# Designing a minibinder against dynactin subunit 5

The target is dynactin subunit 5 from Dothideomycetes.

Target sequence: MSRPSASSARRTQKSEYIETDTGNKISRRSRIEGKANIMLGGKTVIMGGAIIRGDLTKEPERTADGKLAKTTTAIVVGRGTIICSDVIIRPPMRMTRGQMSFYQLRIGDNVFIGPGTHVSALSISSNVHIGPGCILSPFCIIKENCKIMAGSVLPHSMVVPTNSLVAGNPAQIVGELGDGWGQGGGGEGEEWVEGGDLRSLVRSIR

Starting minibinder: YPYEQDVNDLPSGISPRDAFERRARRAIANGAPRSVVEEVVARFDSEDDAEFKAFLERVARKFGLDDFVQSALWLYEFAR

Co-folded model of the target and the binder:
Amino acid sequence: MSRPSASSARRTQKSEYIETDTGNKISRRSRIEGKANIMLGGKTVIMGGAIIRGDLTKEPERTADGKLAKTTTAIVVGRGTIICSDVIIRPPMRMTRGQMSFYQLRIGDNVFIGPGTHVSALSISSNVHIGPGCILSPFCIIKENCKIMAGSVLPHSMVVPTNSLVAGNPAQIVGELGDGWGQGGGGEGEEWVEGGDLRSLVRSIR
Amino acid sequence: YPYEQDVNDLPSGISPRDAFERRARRAIANGAPRSVVEEVVARFDSEDDAEFKAFLERVARKFGLDDFVQSALWLYEFAR
């Protein structure tokens, strides 16, 4: 719901965020490395203090004619995703025969990543809510419609099945969510979108 | 993954350095060369990221300690 306008009283807030052609809002106070290797799906927010390590990619291989192959995208973020303050997104790495290799980190649509969370997952699917202060260790795979409760620490390579409620350190699946929970219903009296309160904030950012 | 449990130390207030030292002791107990592991620990606070990462790659290549080096890098990144 719009307020009586993005009036002059909000002018100091306008300079903090850069808006892309597809509606993404990126805080000028975020640290985004390797921008050429990062894709955003649109209407996605990156808040201040977030660190996005798109510079961490696999080293390009030479083609048969000796030229360097094109680099792959290091981090893919879908549409309508919210990356809160001080979140760190860092692609997972594997050491093989003394060589470091970083793997693509994929984040789906309508994902909420709470403040201070560290993400080194291989993938986070759509309609996932991750609370503040979580650690998603390398190569975690989080399927659709999951809630990761605040402070959870997912061990290396944990797979979180669709519709899971996850909590703890080490994190465990402690419950199951109804279908459609993450799309704005959450079920019984809670709306995942209203619980975030960020849609109003996103609309007010100029 | 051999060191996955060690990642869980950080939220209980253990510093990345202390968490890594615990992993280092475990690696030595499991047969990793003590002098090599101790050198990695000594360099954990390096401010030269590129030099430290190159050192870790040499350690992994020369001594076959890929998993230990992977843990070191993981925790080093948290400390930065």

All structures and binding outcomes here are computed, and none rests on experimental measurement.

## Helix 5 and its surroundings

For the first variant, Q70M/F78R, the computed result is weaker binding than the starting design. Both positions lie in binder helix 5, where Q70 hydrogen-bonds to the backbone of target M93 and M95, and F78 rests against target H118 and I135. The variant has no reliable pose. Methionine cannot make those side-chain bonds and arginine brings charge to a partly nonpolar patch, so either could be responsible.

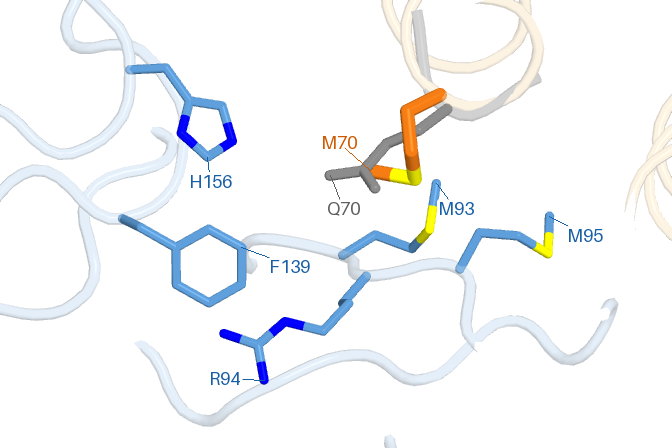
Q70M laid onto the earlier pose near target M93, R94 and M95, with the old side chain gray, the new one orange and target residues blue. These views use one predicted model apiece and draw its polar contacts as dashes; only those that persist from model to model count as bonds in the text.

As far as predicted binding goes, E77Q is detrimental. Binder E77 forms a salt bridge with target R53 and lies against target R90. Glutamine removes the charge and the pose becomes uncertain, suggesting that the starting design relies on an acid near these arginines.

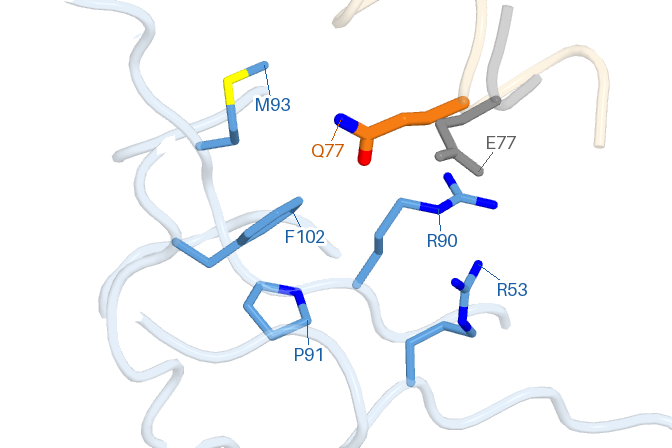
E77Q beside target R53, R90 and M93.

In the presence of D66V/F78Q, modelled binding appears diminished. In helix 5, D66 hydrogen-bonds to the backbone of target R97 and G98, which a valine side chain cannot do, while glutamine makes position 78 polar. Without a dependable pose, their effects cannot be separated.

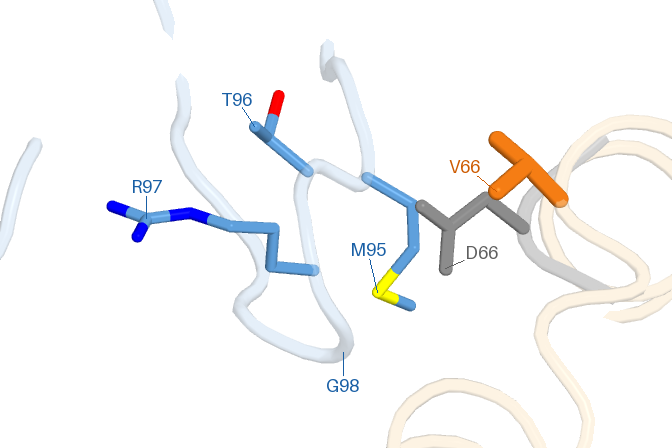
D66V laid onto the earlier pose near target M95, T96, R97 and G98.

The sequence containing L56V/F78H is predicted to bind more loosely. Binder L56, in helix 4, has no lasting target contact, and histidine is a more polar neighbor than phenylalanine for target I135. Again no clear pose emerges, and either substitution may contribute.

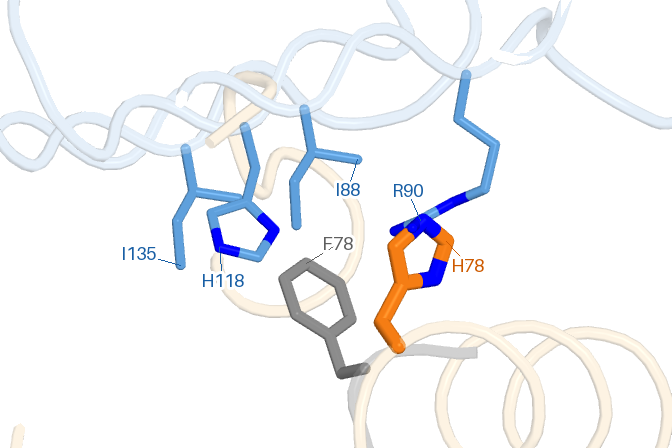
F78H laid onto the earlier pose near target R90, H118 and I135.

Weaker binding is also computed for F78Y. Adding only a hydroxyl leaves the pose unresolved, which suggests that the site at target H118 and I135 tolerates little extra length or polarity. The starting design remains the best design so far.

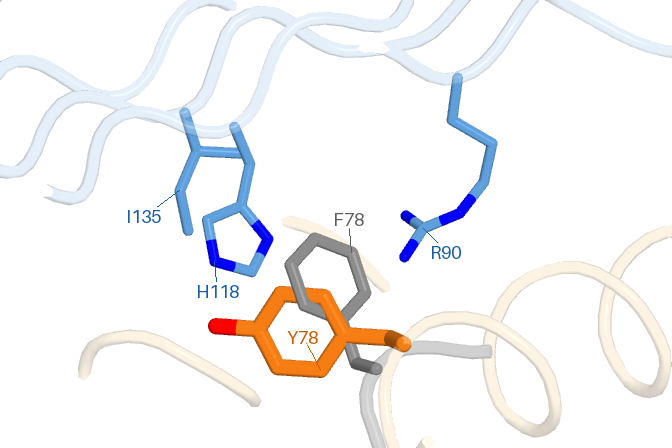
F78Y beside target R90, H118 and I135.

For predicted binding, E77S/F78L is highly beneficial, and both substitutions are carried forward. L78 keeps the contacts with target H118 and I135, while S77 still touches target R90 but gives up the salt bridge. The pose shifts: binder D49 takes over the pairing with target R53, binder K53 meets target L56 and F102, and helix 1 loses contacts with target I135, V153 and N169. The smaller side chains may permit this reseating, though neither can be credited alone.

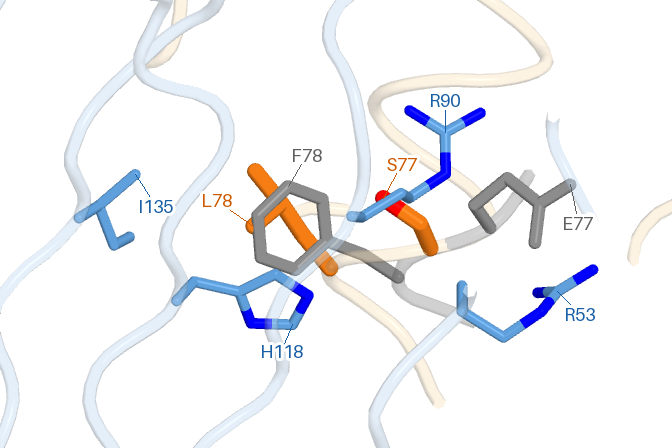
E77S/F78L beside target R53, R90, H118 and I135.

With V7F/S77Q, modelled binding appears greatly diminished relative to this new best design so far. V7, in binder helix 1, has no persistent target contact, and S77 lies against target R90. Both side chains grow, but the variant cannot be placed reliably, so contacts do not identify the cause.

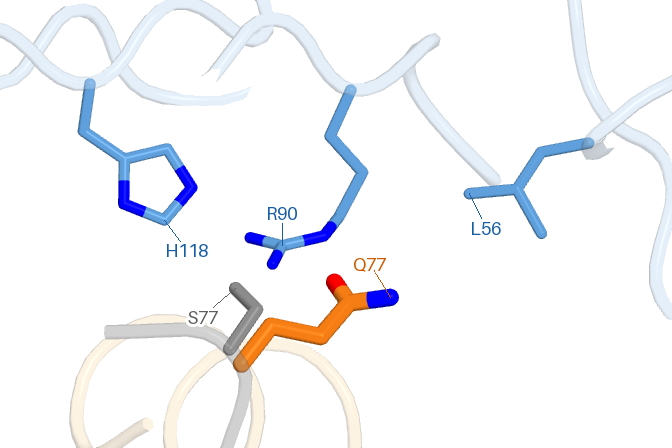
S77Q beside target L56, R90 and H118.

## Helix 4 and the target's strands

The sequence containing D49E is predicted to bind more tightly and becomes the best design so far. This helix 4 acid keeps its salt bridge with target R53 and adds one with target R90, plausibly because glutamate reaches farther. Elsewhere, binder V7 gains a backbone hydrogen bond with target H156, while binder K53 loses touch with target L56.

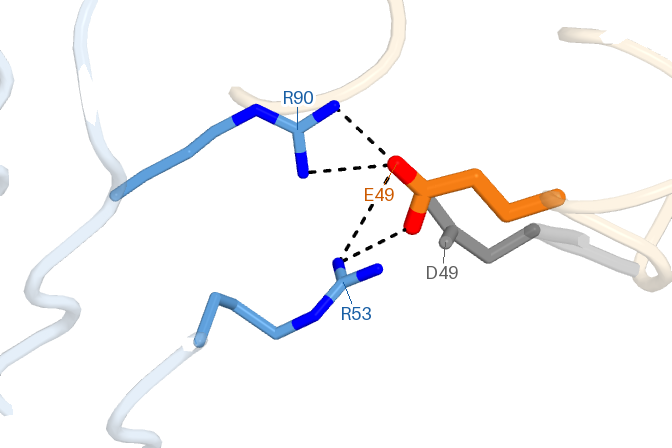
D49E beside target R53 and R90.

Tighter binding is computed for D18E/K53M, and the pair is retained. Binder position 18, in helix 2, stays off the interface. M53 keeps lysine's contacts with target M100 and F102 and adds target L56. An uncharged, flexible chain should suit this hydrophobic cluster, making K53M the likelier contributor, although it is not tested alone. Hydrogen bonds also form from binder N8 to target N169 and from binder E57 to the backbone of target M100.

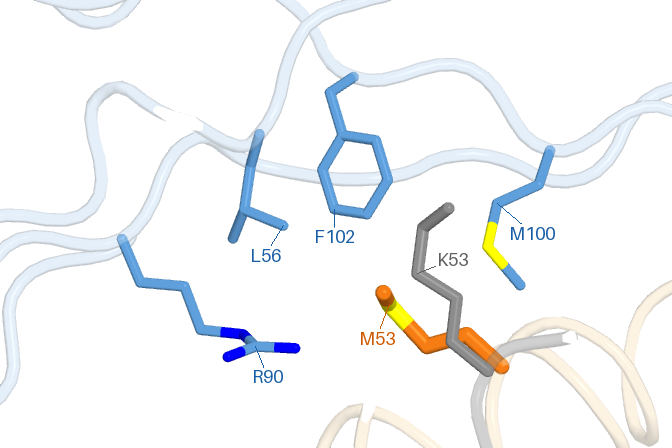
K53M beside target L56, M100 and F102.

In terms of predicted binding, E57Q is neutral and is not kept. Glutamine packs less against target M100 but preserves the hydrogen bond to its backbone, so the charge seems dispensable.

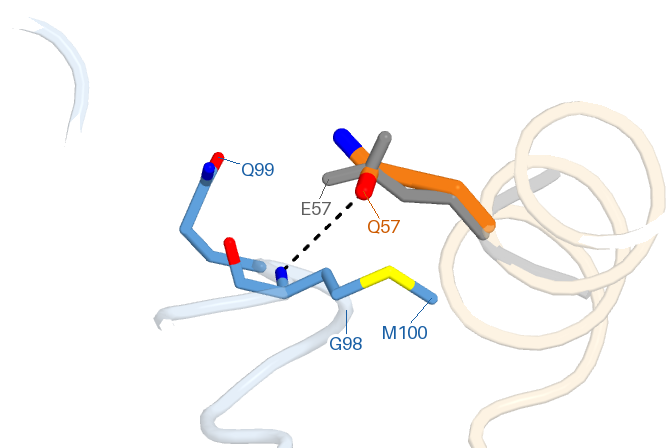
E57Q beside target G98, Q99 and M100.

In the presence of L56F/R61Y, modelled binding appears much diminished. Binder L56 only grazes target M100, and phenylalanine finds no stable partner. Binder R61 lies against target G98, whereas tyrosine merely brushes the R97–G98 turn. Binder M53 also loses target L56, and binder Q70 its packing with target M93, so the rings may disturb how the helices sit.

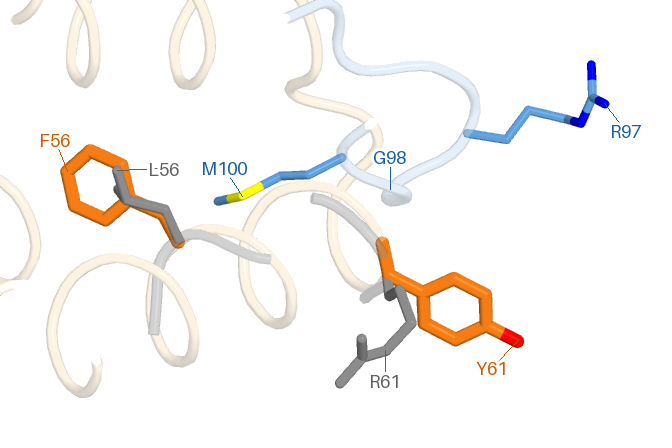
L56F/R61Y near target R97, G98 and M100.

The sequence containing A60Q/R61H is predicted to bind far more loosely. Binder A60 lightly touches target M95 and G98, and glutamine adds hydrogen bonds to the backbone of target M95, R97 and G98. However, H61 only skims the turn, and binder N8, M53 and D66 lose contacts with target N169, L56 and M95, respectively. The new bonds may come at the expense of the surrounding fit.

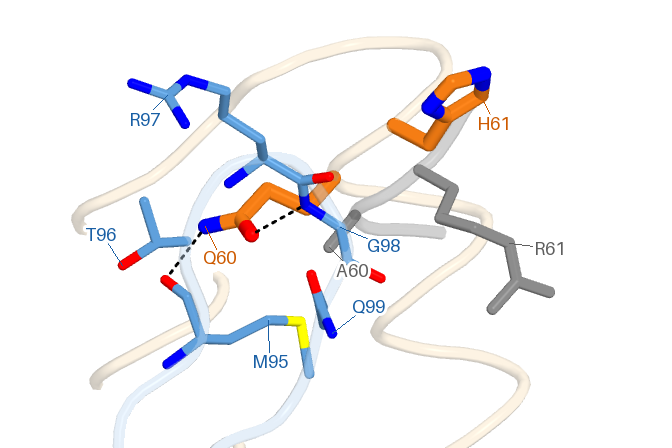
A60Q/R61H beside target M95, R97 and G98.

## The strand edge and the loops facing the binder's N-terminus

Computed binding is essentially unaltered by Q70E, which is set aside. Glutamate keeps the hydrogen bond to the backbone of target M95 and adds packing with target R94 and M95. An ability to accept that bond may matter more here than charge.

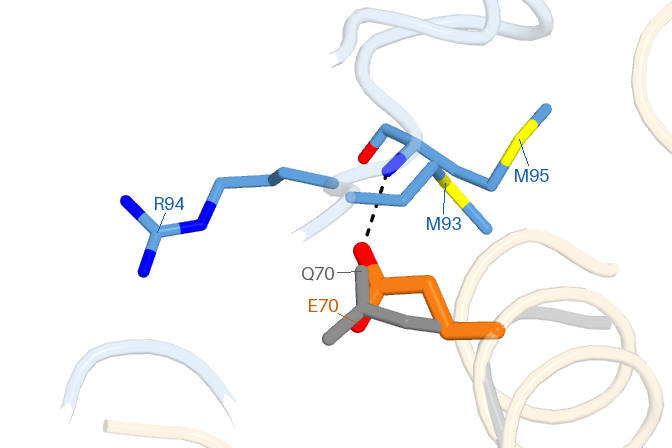
Q70E beside target M93, R94 and M95.

For predicted binding, D6E/D9G/M53I/D66E is strongly detrimental. E66 reproduces the contacts of aspartate, and E6 remains marginal. In binder helix 1, G9 forfeits a hydrogen bond to target H156 and may loosen the helix, while the branched I53 no longer reaches target L56. Binder N8 also loses its bond to target N169. These losses are plausible causes, but no substitution is isolated.

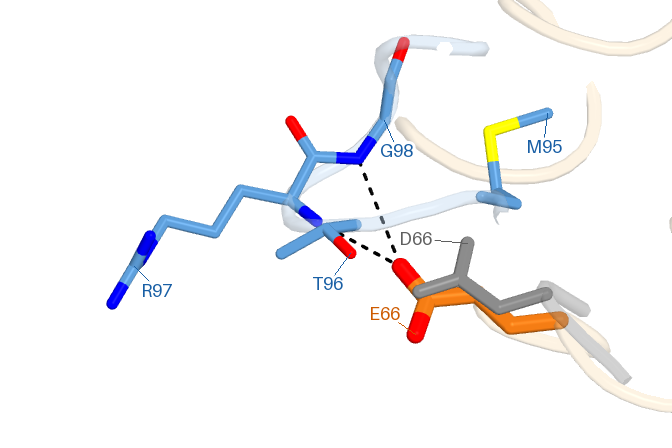
D66E beside target M95, T96, R97 and G98.

With L10I, modelled binding appears unaffected, and the substitution is dropped. Binder L10 only brushes target I135 and N169. The variant gains a hydrogen bond from the backbone of I10 to target N169, and binder D9 and W74 settle against target H156, with no evident benefit.

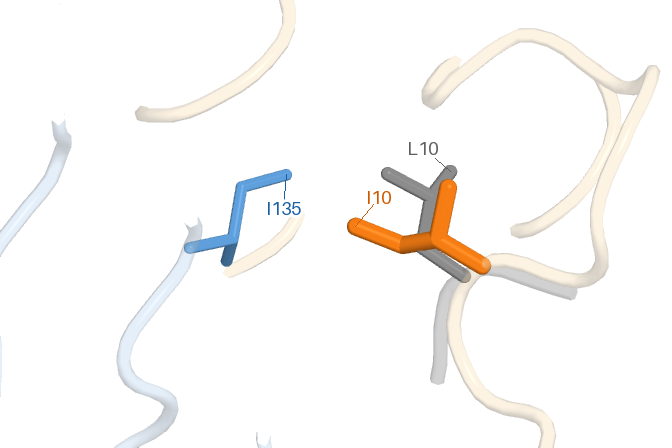
L10I beside target I135.

The sequence containing D6E alone is predicted to bind about as tightly, and it too is not adopted. Binder D6 has just a fleeting contact with target H156, and glutamate has no steady one. This points to the other substitutions as the source of the loss in D6E/D9G/M53I/D66E.

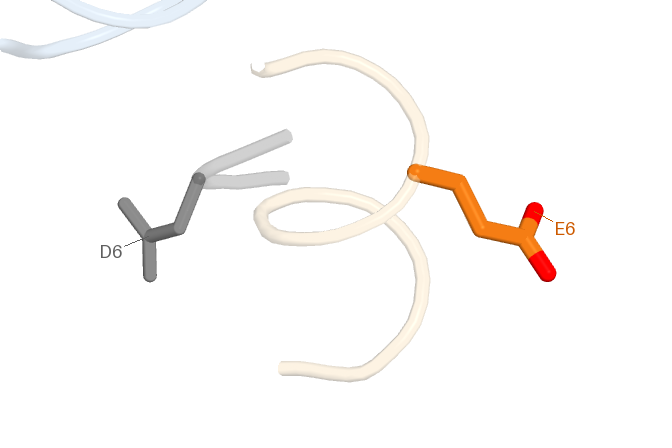
D6E with the old binder laid onto the new pose, where no target residue is close enough to be drawn.

Tighter binding is computed for P11A/E57Q/R61E/S77Q, which becomes the best design so far. Proline at binder position 11 hardly reaches target N169, whereas alanine nestles against target V153, N169 and P170. Binder Y1 now lies against target P155 and hydrogen-bonds to H156. Q57 bonds to the backbone of target G98 as well as M100, while E61 only skims the turn. Q77 adds a hydrogen bond from its backbone to target R90, although binder E49 loses its salt bridge to that arginine and binder N8 its bond to target N169.

Removing proline may let the N-terminal region settle onto the target loops, but the credit belongs to the set. E57Q alone is neutral, and Q77 appears in earlier variants predicted to be weaker, so its effect probably depends on context.

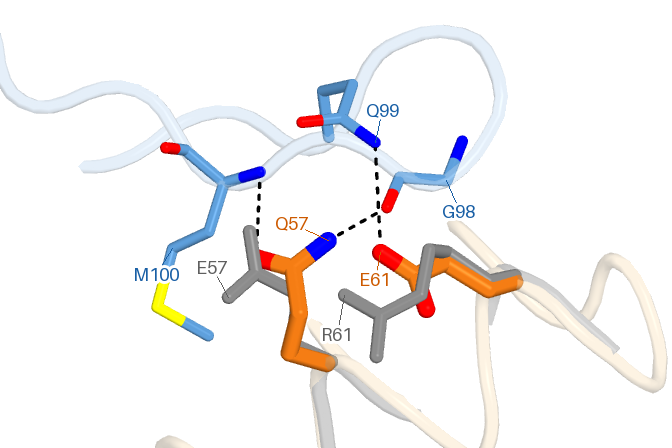
E57Q/R61E beside target G98, Q99 and M100.

As far as predicted binding goes, Y1S/Q70I/W74H/L78T is severely detrimental and is discarded. S1 loses tyrosine's hold on target P155 and H156. I70 still touches target M93 and M95 but cannot bond to their backbone. H74 abandons the contacts of tryptophan with target S137, P138 and H156, and T78 trades target H118 and I135 for a hydrogen bond to target R90. So many anchors change together that their shares remain unknown.

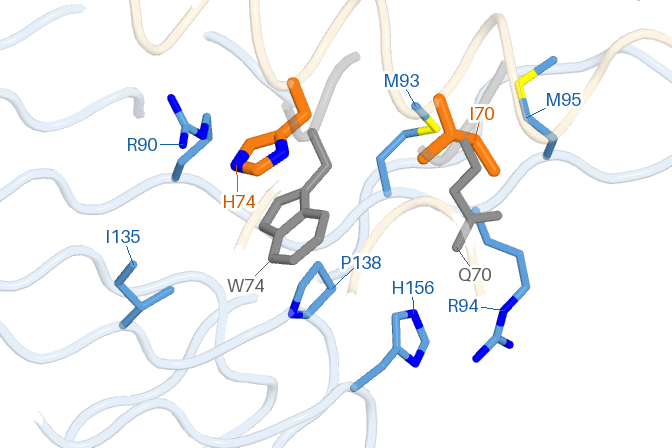
Q70I/W74H near target M93, M95, P138 and H156.

## The interface as a whole

The best design overall is the P11A/E57Q/R61E/S77Q variant, predicted to bind far more tightly than the start, with a confidently modelled interface. Relative to the start it carries P11A/D18E/D49E/K53M/E57Q/R61E/E77Q/F78L.

Final minibinder: YPYEQDVNDLASGISPREAFERRARRAIANGAPRSVVEEVVARFDSEDEAEFMAFLQRVAEKFGLDDFVQSALWLYQLAR

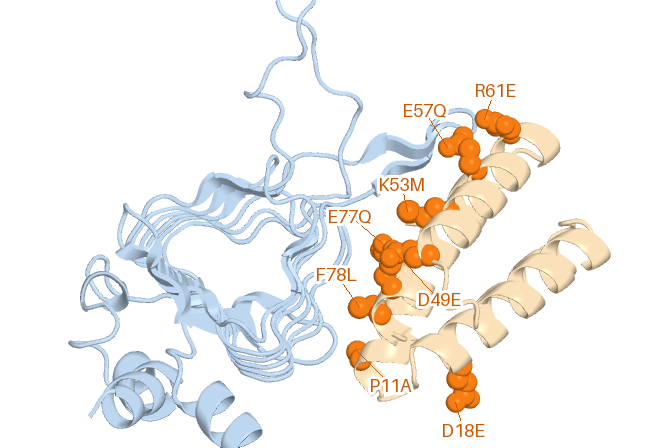
The final complex, with the target pale blue, the binder pale orange and side chains that differ from the start as orange spheres.

The predictions favor nonpolar side chains against the target's hydrophobic patches: methionine at binder position 53 for target L56, M100 and F102, V69 and L73 for the target methionines, and leucine at 78 for target H118 and I135. They favor glutamate at binder position 49 for target R53, and hydrogen-bonding side chains at 57, 66 and 70 for the exposed target backbone from M93 to M100. Against the target loops, the favored design places a small A11 by V153 and P170, Y1 by P155 and H156, and W74 by P138 and H156.

The predictions argue against polar residues at binder position 78, purely nonpolar ones at 66 or 70, added bulk at 56 or 60, rings at 61, and removing the acid at 77 without another partner for target R53. Most of these cautions come from combined substitutions and remain tentative, and additional contacts alone do not ensure tighter predicted binding.